Target: Clan AA aspartic protease, from Bacteroidota: MNPVQSTADFLTSRGYVAIPVRQNIAGHLLVGATLNDVEGVYILDSGAGRTVIDATRLDLLKLKLNHEEAEATGGGFGGHGVENVPFYGNTLKLGSFTLEDLPVAVMPLSTAWESLAQVGAYEELYGIIGVDVLKAGSALVDFDSMTLYLKQP
Starting binder, a minibinder: SRREREIRGNGKYLYIVLKVRFRRARRRGDRDALEEVLERVEDQLEAFEEMLAKEEDEELIEIIEEMISLFRELREETRRALQ

This is the structural model for those sequences.
């Protein structure tokens, strides 16, 4: 009979990196990450299809536009489905988990941050880590231990 | 400062969006899209110029002037494409 492993022991034996997560008073999951060698705090949101960076942090996070790649972005000019301009070639790290050449979207997030401030949950946030990252790392969230597990692809 | 980040960051974001739309519209020969870009650029220039006229903080003045310079360049490019 094999001894029962903890979730942490099982996942780390399978190559997962354990990353601490916390929940703010508004219920958002927050994680520390490094984008382009700049440390910051991000919301984890499995409802976001793409990782999004606050437009006010563009220079701080060293986001650089490749015009030809950005021109390939489709979408309605002036319509409801306004597409974000992708910024390519980013390196994102959560603990030792690393994604290179990550495309990110950029958009104004001031309204979102103001909403957090209204409920006393404001803090300096750089963006939202979406399903693109979570899927790439086969993400698992353990709400009992408040841990995000990501497996290096 | 927060005000500096908002002016510079949101301004650069809007410039990037309009520049991408301009280049796509020019490549496709889409004159309606070019005219829409020009209108948006001119509206934003008017907003920045009004902001500049009221601003006394030297660091903010420099940032607003930087934004005006970027949008004037795009206005010129867009006008030329519409000739």
């Amino acid at each position: 009979m094999n001894p029962v492993q903890s979730t942490a022991d099982f996942l780390t034996s399978r190559g997962y990196v354990a990353i601490p997560v916390r929940q703010n008073i508004a219920g958002h999951l927050l994680v520390g990450a490094t984008l382009n060698d700049v440390e910051g705090v991000y919301i984890l949101d499995s409802g976001a299809g793409r990782t999004v960076i606050d437009a006010t942090r563009l220079d701080l996070l060293k986001l650089k536009l490749n015009h030809e790649e950005a021109e390939a972005t489709g979408g309605g000019f002036g319509g409801h489905g306004v597409e974000n301009v992708p910024f390519y070639g980013n390196t994102l790290k959560l603990g030792s988990f690393t994604l290179e050449d990550l495309p990110v979207a950029v958009m104004p997030l001031s309204t979102a941050w103001e909403s957090l401030a209204q409920v006393g949950a404001y803090e300096e946030l750089y963006g939202i880590i979406g399903v693109d990252v979570l899927k790439a790392g086969s993400a698992l969230v353990d709400f009992d231990s408040m841990t995000l597990y990501l497996k290096q692809p | 400062s927060r005000r500096e980040r908002e002016i510079r960051g949101n301004g650069k974001y809007l410039y990037i969006v309009l520049k991408v739309r301009f280049r796509r519209a020019r490549r496709r020969g889409d004159r309606d899209a070019l005219e829409e870009v020009l209108e948006r650029v001119e509206d934003q220039l008017e907003a920045f110029e009004e902001m500049l006229a009221k601003e006394e903080d030297e660091e903010l003045i420099e940032i607003i002037e930087e934004m005006i310079s970027l949008f004037r360049e795009l206005r010129e490019e867009t006008r030329r494409a519409l000739q």

Every structure and every outcome described here was computed by a model; none of it was measured in an experiment.

## Round 1: Y13W

The first mutation replaced Tyr13, on the binder's first helix, with tryptophan. The variant ranked higher than the starting design and became the current lead. Tyr13 had rested against the target's Ala55, Val106, Met107 and Pro108. Trp13 kept all four contacts, added one with Glu83, and its side chain hydrogen-bonded to the backbone of Val106. The larger aromatic surface probably suits this mostly nonpolar patch better.

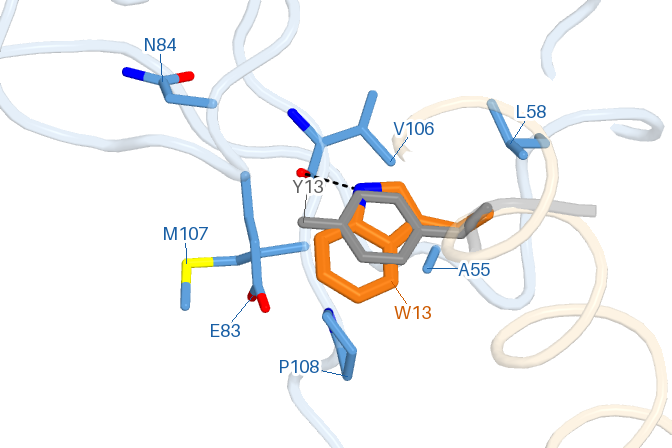
Close-up of Y13W, with the old side chain in gray, the new one in orange and target residues including Ala55, Glu83, Val106, Met107 and Pro108 in blue. Throughout, dashed lines are the polar contacts of just the one model drawn; the text goes by what most predictions agree on, which may be fewer bonds.

## Round 2: R21K

Next, Arg21 on helix 1 became lysine. Predicted affinity was essentially unchanged, so the current lead stayed as it was, with Arg21. The arginine side chain had hydrogen-bonded to the backbone of the target's Val82 and lain against that residue. Lysine gave this up and sat against Glu83 instead. Both side chains are positively charged, which may be why the exchange cost so little.

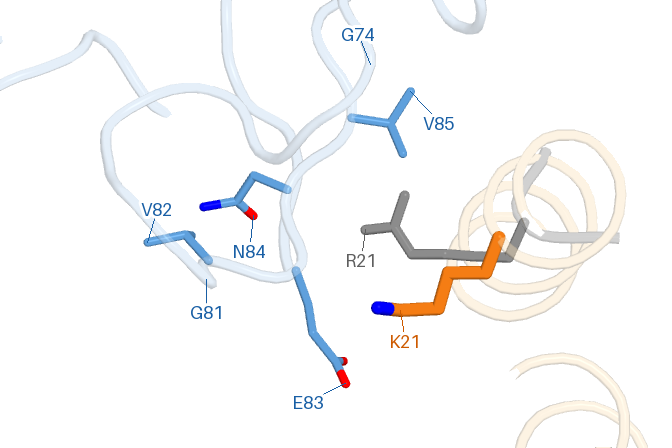
Close-up of R21K beside target residues Val82, Glu83, Asn84 and Val85.

## Round 3: E6V/N10E

Two mutations on helix 1 came together here: Glu6 to valine and Asn10 to glutamate. The pair was computed to be favorable, and both were carried forward in a new lead.

Glu6 had touched the target's Thr56 while sitting near Glu114, a residue of the same charge. Val6 removed that likely repulsion and contacted Ser110. Asn10 had only rested against Pro108. Glu10 kept that contact and hydrogen-bonded to Ser110, at both its backbone and its side chain, although it also came near the like-charged Asp54. Because the mutations were made together, this round cannot say how much each contributed.

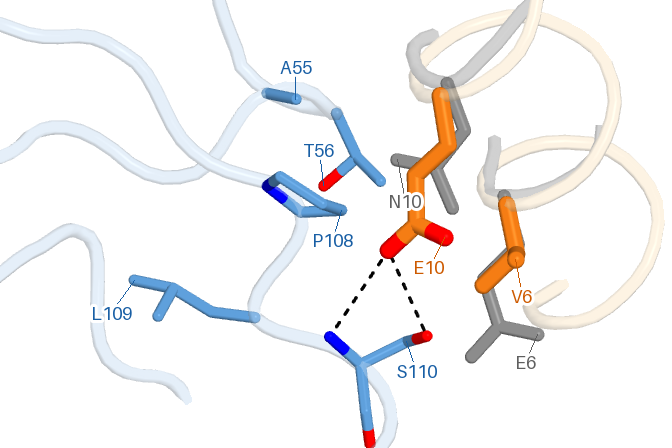
Close-up of E6V and N10E, with target residues Thr56, Pro108 and Ser110 among those drawn.

## Round 4: K19D

In this round Lys19, on helix 1, was changed to aspartate, reversing its charge. The variant ranked far lower and was dropped. Lys19 had made only slight contact with the target's His67, and the model did not place the aspartate variant reliably enough to read new contacts. So small a contact does not explain so large a fall.

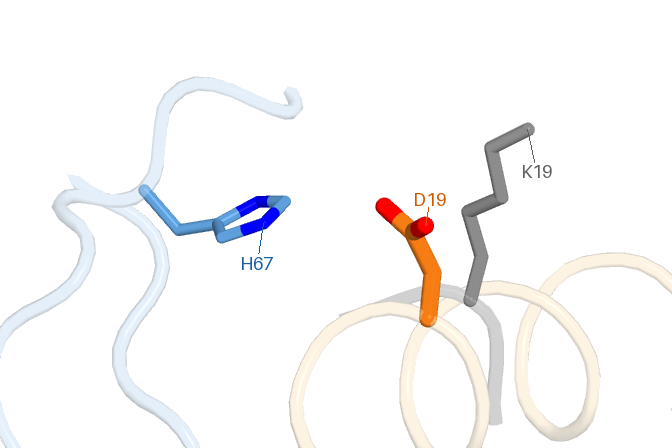
Close-up of K19D near the target's His67.

## Round 5: E10A

Glu10, one of the two residues introduced in round 3, was cut back to alanine. Predicted affinity fell steeply, and the lead kept its glutamate. In the lead, Glu10 hydrogen-bonded to Ser110 and lay against Pro108. Alanine has no polar group in its side chain to make those hydrogen bonds, which probably accounts for much of the loss, even though the mutation also removed a negative charge from beside Asp54. The variant's own pose was too uncertain to interpret.

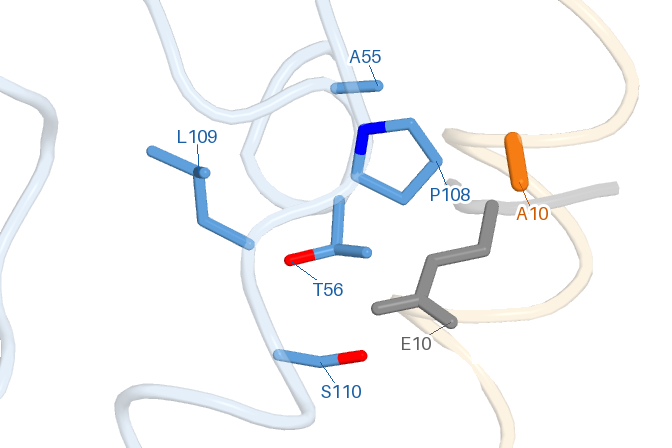
Close-up of E10A, with target residues Pro108, Leu109 and Ser110 among those drawn.

## Round 6: R2E

Arg2, near the start of the binder, was replaced by glutamate. The result was level with the current lead, which was left unchanged. Arg2 had only brushed the target's Ser110, Trp113, Glu114 and Tyr122, and Glu2 grazed Tyr122 alone. Elsewhere, the binder's Arg5 gained a hydrogen bond to Thr56, while Arg21 lost its contact with Glu83 and Arg24 lost one to the backbone of Ala70. A residue so loosely engaged probably has little to lose.

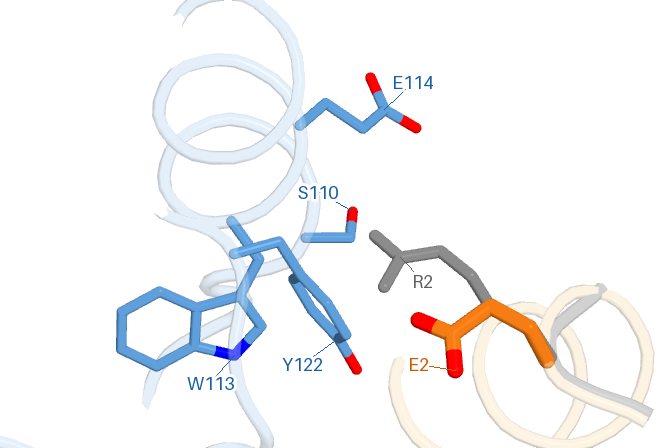
Close-up of R2E beside target residues Ser110, Trp113, Glu114 and Tyr122.

## Round 7: R24K

Arg24, on helix 1, became lysine. This variant ranked about even with the current lead, and Arg24 was retained. The arginine side chain had hydrogen-bonded to the backbone of the target's Ala70 and Glu71 and rested against Gly74. Lysine made a single such bond, to the backbone of Thr73. The preserved positive charge may have offset the lost contacts.

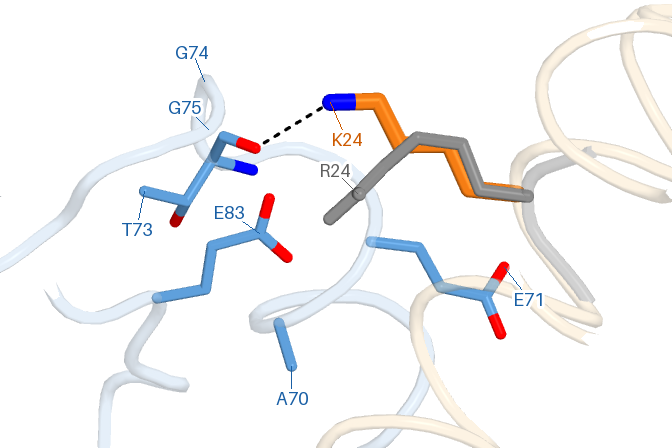
Close-up of R24K, with target residues Ala70, Glu71, Thr73 and Gly74 among those drawn.

## Round 8: G9F

Here Gly9, on helix 1, was changed to phenylalanine, a jump from no side chain to a large aromatic one. It was computed to be strongly unfavorable, and glycine stayed. Gly9 had sat lightly against the target's Ala55 and Thr56. The likeliest reason is bulk, with too little room for a ring at this spot, but the model gave no dependable pose to confirm it.

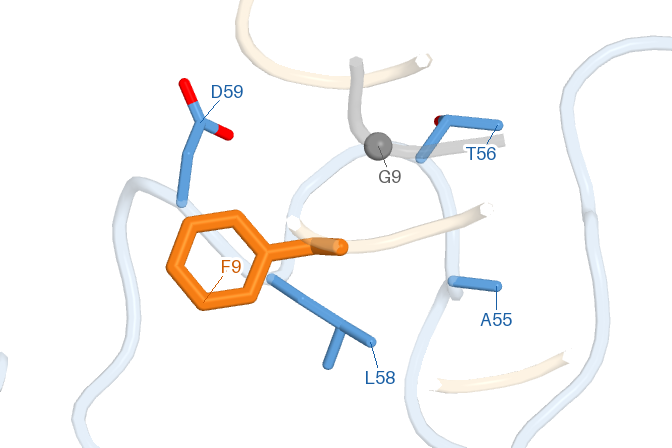
Close-up of G9F near target residues Ala55, Thr56, Leu58 and Asp59.

## Round 9: V17F

Val17, one helical turn along from Trp13, was replaced by phenylalanine. The variant ranked higher, and V17F joined the earlier mutations in the current lead. Valine had touched only the target's Val85; Phe17 reached both Val85 and Glu83. Trp13 also gained contacts with Asn84, Val85 and Met107. In exchange, the binder's Val20 lost Val85, and Arg21 lost its salt bridge and packing with Glu83. The larger nonpolar side chain probably covers this strand better, at a price the model judged worth paying.

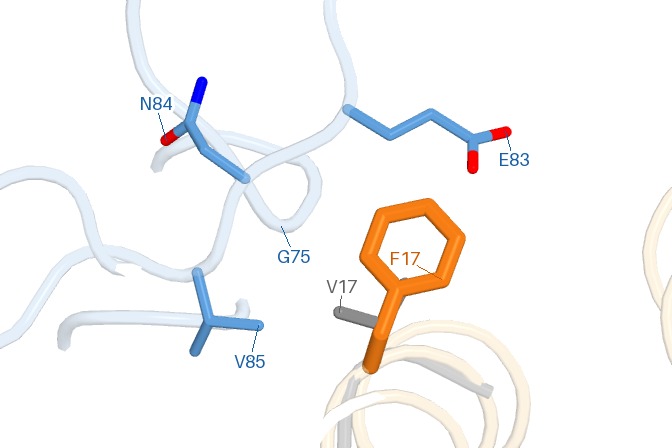
Close-up of V17F beside target residues Gly75, Glu83, Asn84 and Val85.

## Round 10: W13R

This round returned to position 13, exchanging Trp13 for arginine. Predicted affinity dropped sharply, and tryptophan remained. Arg13 was not short of partners: it still lay against Ala55, Val106, Met107 and Pro108, and it hydrogen-bonded to Asn84 and to the backbone of Glu83 and Val106. What disappeared was the aromatic ring and its packing on Glu83, Asn84 and Val85. The added hydrogen bonds probably did not repay placing a charged group on a largely nonpolar patch.

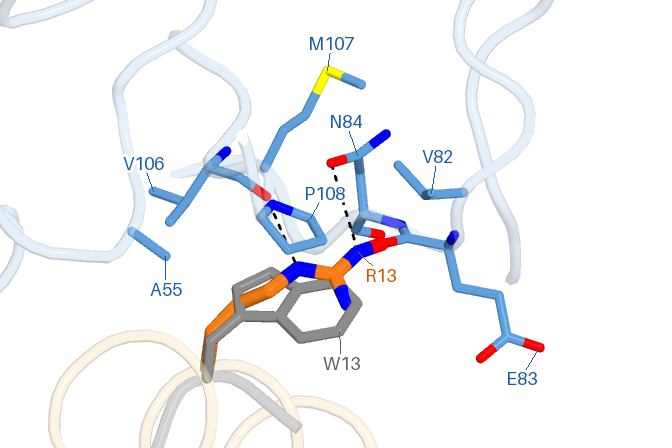
Close-up of W13R, with target residues Ala55, Glu83, Asn84, Val106, Met107 and Pro108 among those drawn.

## Round 11: R24M

Arg24 was changed again, this time to methionine. The variant fell far below the current lead and was not kept. In that lead, the arginine hydrogen-bonded to the backbone of Glu71 and packed on Glu71 and Gly74. Methionine is also long, but it carries no charge and cannot offer the same hydrogen bonds, a likely handicap beside an acidic residue. Its modelled position was not reliable.

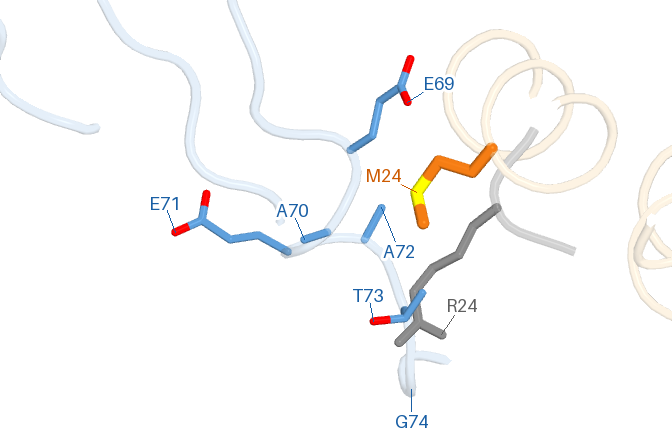
Close-up of R24M, with target residues Ala70, Glu71, Thr73 and Gly74 among those drawn.

## Round 12: E10M/F17K

Glu10 became methionine and Phe17 became lysine in the same variant. Together they were computed to be strongly unfavorable, and neither was adopted. The first removed the side chain that hydrogen-bonded to Ser110; the second put a charge where Phe17 had packed on Val85 and Glu83. Either change could plausibly hurt, but the round does not separate them, and the variant had no trustworthy pose.

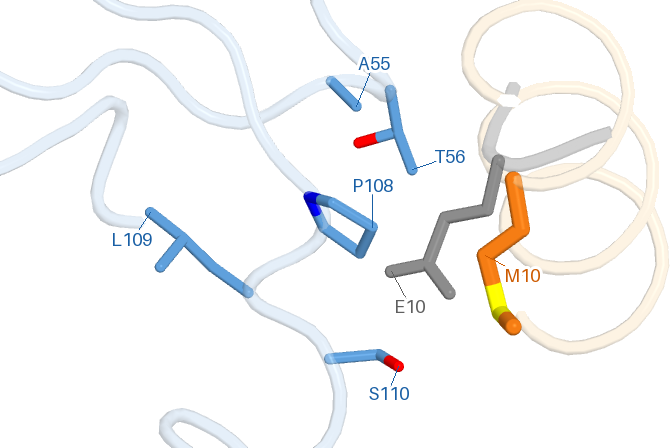
Close-up of E10M, laid onto the earlier design's pose, with target residues Pro108, Leu109 and Ser110 among those drawn.

## Round 13: R24K

The lysine of round 7 was tried once more at position 24, now with Phe17 present. It ranked lower this time, and Arg24 stayed. Lysine again hydrogen-bonded to the backbone of Thr73, while arginine's contacts with Glu71 and Gly74 were lost. Keeping the charge was apparently not enough in this setting. Why the same exchange was neutral earlier is not clear from the contacts.

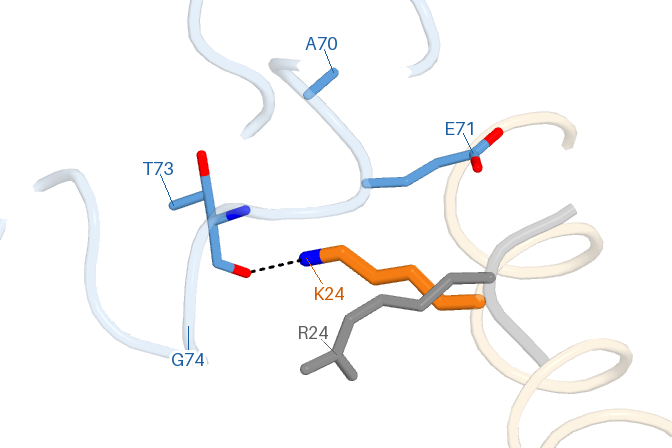
Close-up of R24K in the Phe17 background, beside target residues Ala70, Glu71, Thr73 and Gly74.

## Round 14: R40L

The mutation moved to helix 2, where Arg40 was replaced by leucine. The model ranked this variant far lower, so Arg40 was kept. It had formed a salt bridge with the target's Glu83, whereas Leu40 found no lasting partner on the target. Losing that charge pairing is the simplest explanation. Several neighbors shifted too: Trp13 lost Asn84, Ile16 lost Val85, and Arg23 lost its packing on His67.

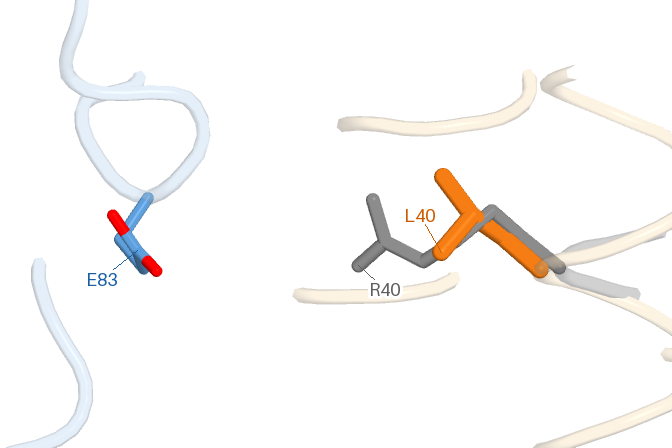
Close-up of R40L near the target's Glu83.

## Round 15: K12I/F17H

Two helix 1 residues changed at once, Lys12 to isoleucine and Phe17 to histidine. Predicted affinity fell heavily, and the lead kept both original residues. Lys12 had paired with the target's Asp59 in a salt bridge, which isoleucine cannot form. Histidine is smaller and more polar than the phenylalanine that had covered Val85 and Glu83. The damage cannot be divided between the two, and the variant's pose was unclear.

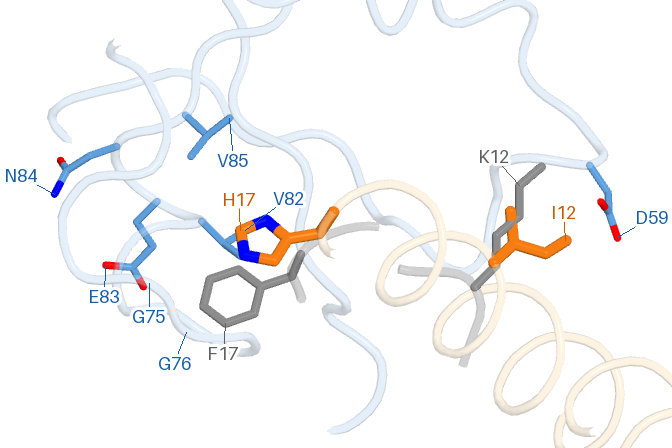
Close-up of K12I and F17H, with target residues Asp59, Glu83 and Val85 among those drawn.

## Round 16: R23D

Arg23, on helix 1, was changed to aspartate. The variant ranked far lower and was set aside. Arg23 had formed a salt bridge with the target's Glu71 and a hydrogen bond to His67, packing on both. Aspartate reverses the charge, so it would probably repel Glu71 rather than attract it, though no reliable pose was available to show this.

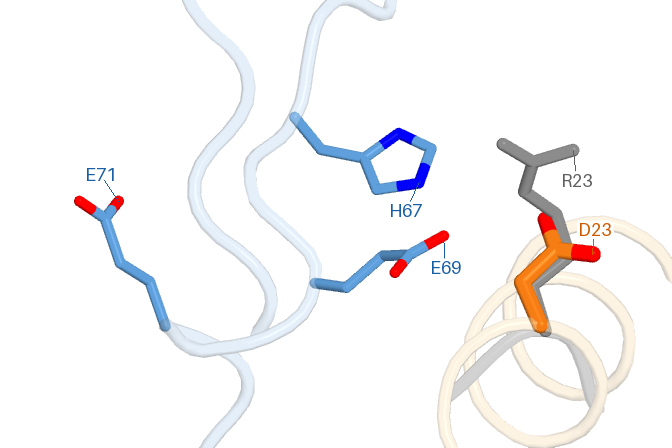
Close-up of R23D beside target residues His67, Glu69 and Glu71.

The best design overall was the lead set in round 9, which carries E6V, N10E, Y13W and V17F. It ranked far above the starting design in predicted binding.

Final binder: SRRERVIRGEGKWLYIFLKVRFRRARRRGDRDALEEVLERVEDQLEAFEEMLAKEEDEELIEIIEEMISLFRELREETRRALQ

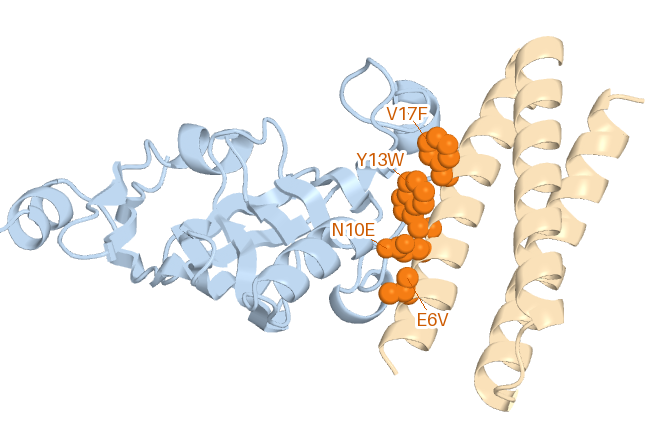
The whole final complex, with the target in pale blue, the binder in pale orange and the side chains that differ from the start as orange spheres.

## What this target wants from a binder

The predictions favor one helix carrying most of the interface, with a nonpolar center flanked by charged side chains.

At the center, position 13 calls for a large aromatic: tryptophan outranked tyrosine, and arginine did badly despite its many contacts. Position 17 favored phenylalanine over valine. Lysine and histidine there appeared only in poor double mutants, so the case against them is suggestive.

Position 10 favors glutamate, which can hydrogen-bond to Ser110; alanine alone was much worse. Valine at position 6 came in alongside that glutamate, so its own value is unproven.

Around Glu71, positive charge matters. Arg23 should not become acidic, and Arg24 is safest as arginine, since lysine ranged from neutral to worse and methionine was poor. On helix 2, Arg40 is worth keeping for its pairing with Glu83. Lys12 pairs with Asp59, but it was tested only alongside another change.

The mutations to avoid are bulk at Gly9 and an acidic residue at position 19, though the contacts do not explain the latter. Positions 2 and 21 tolerated the single substitutions tried, and so look like freer places to vary.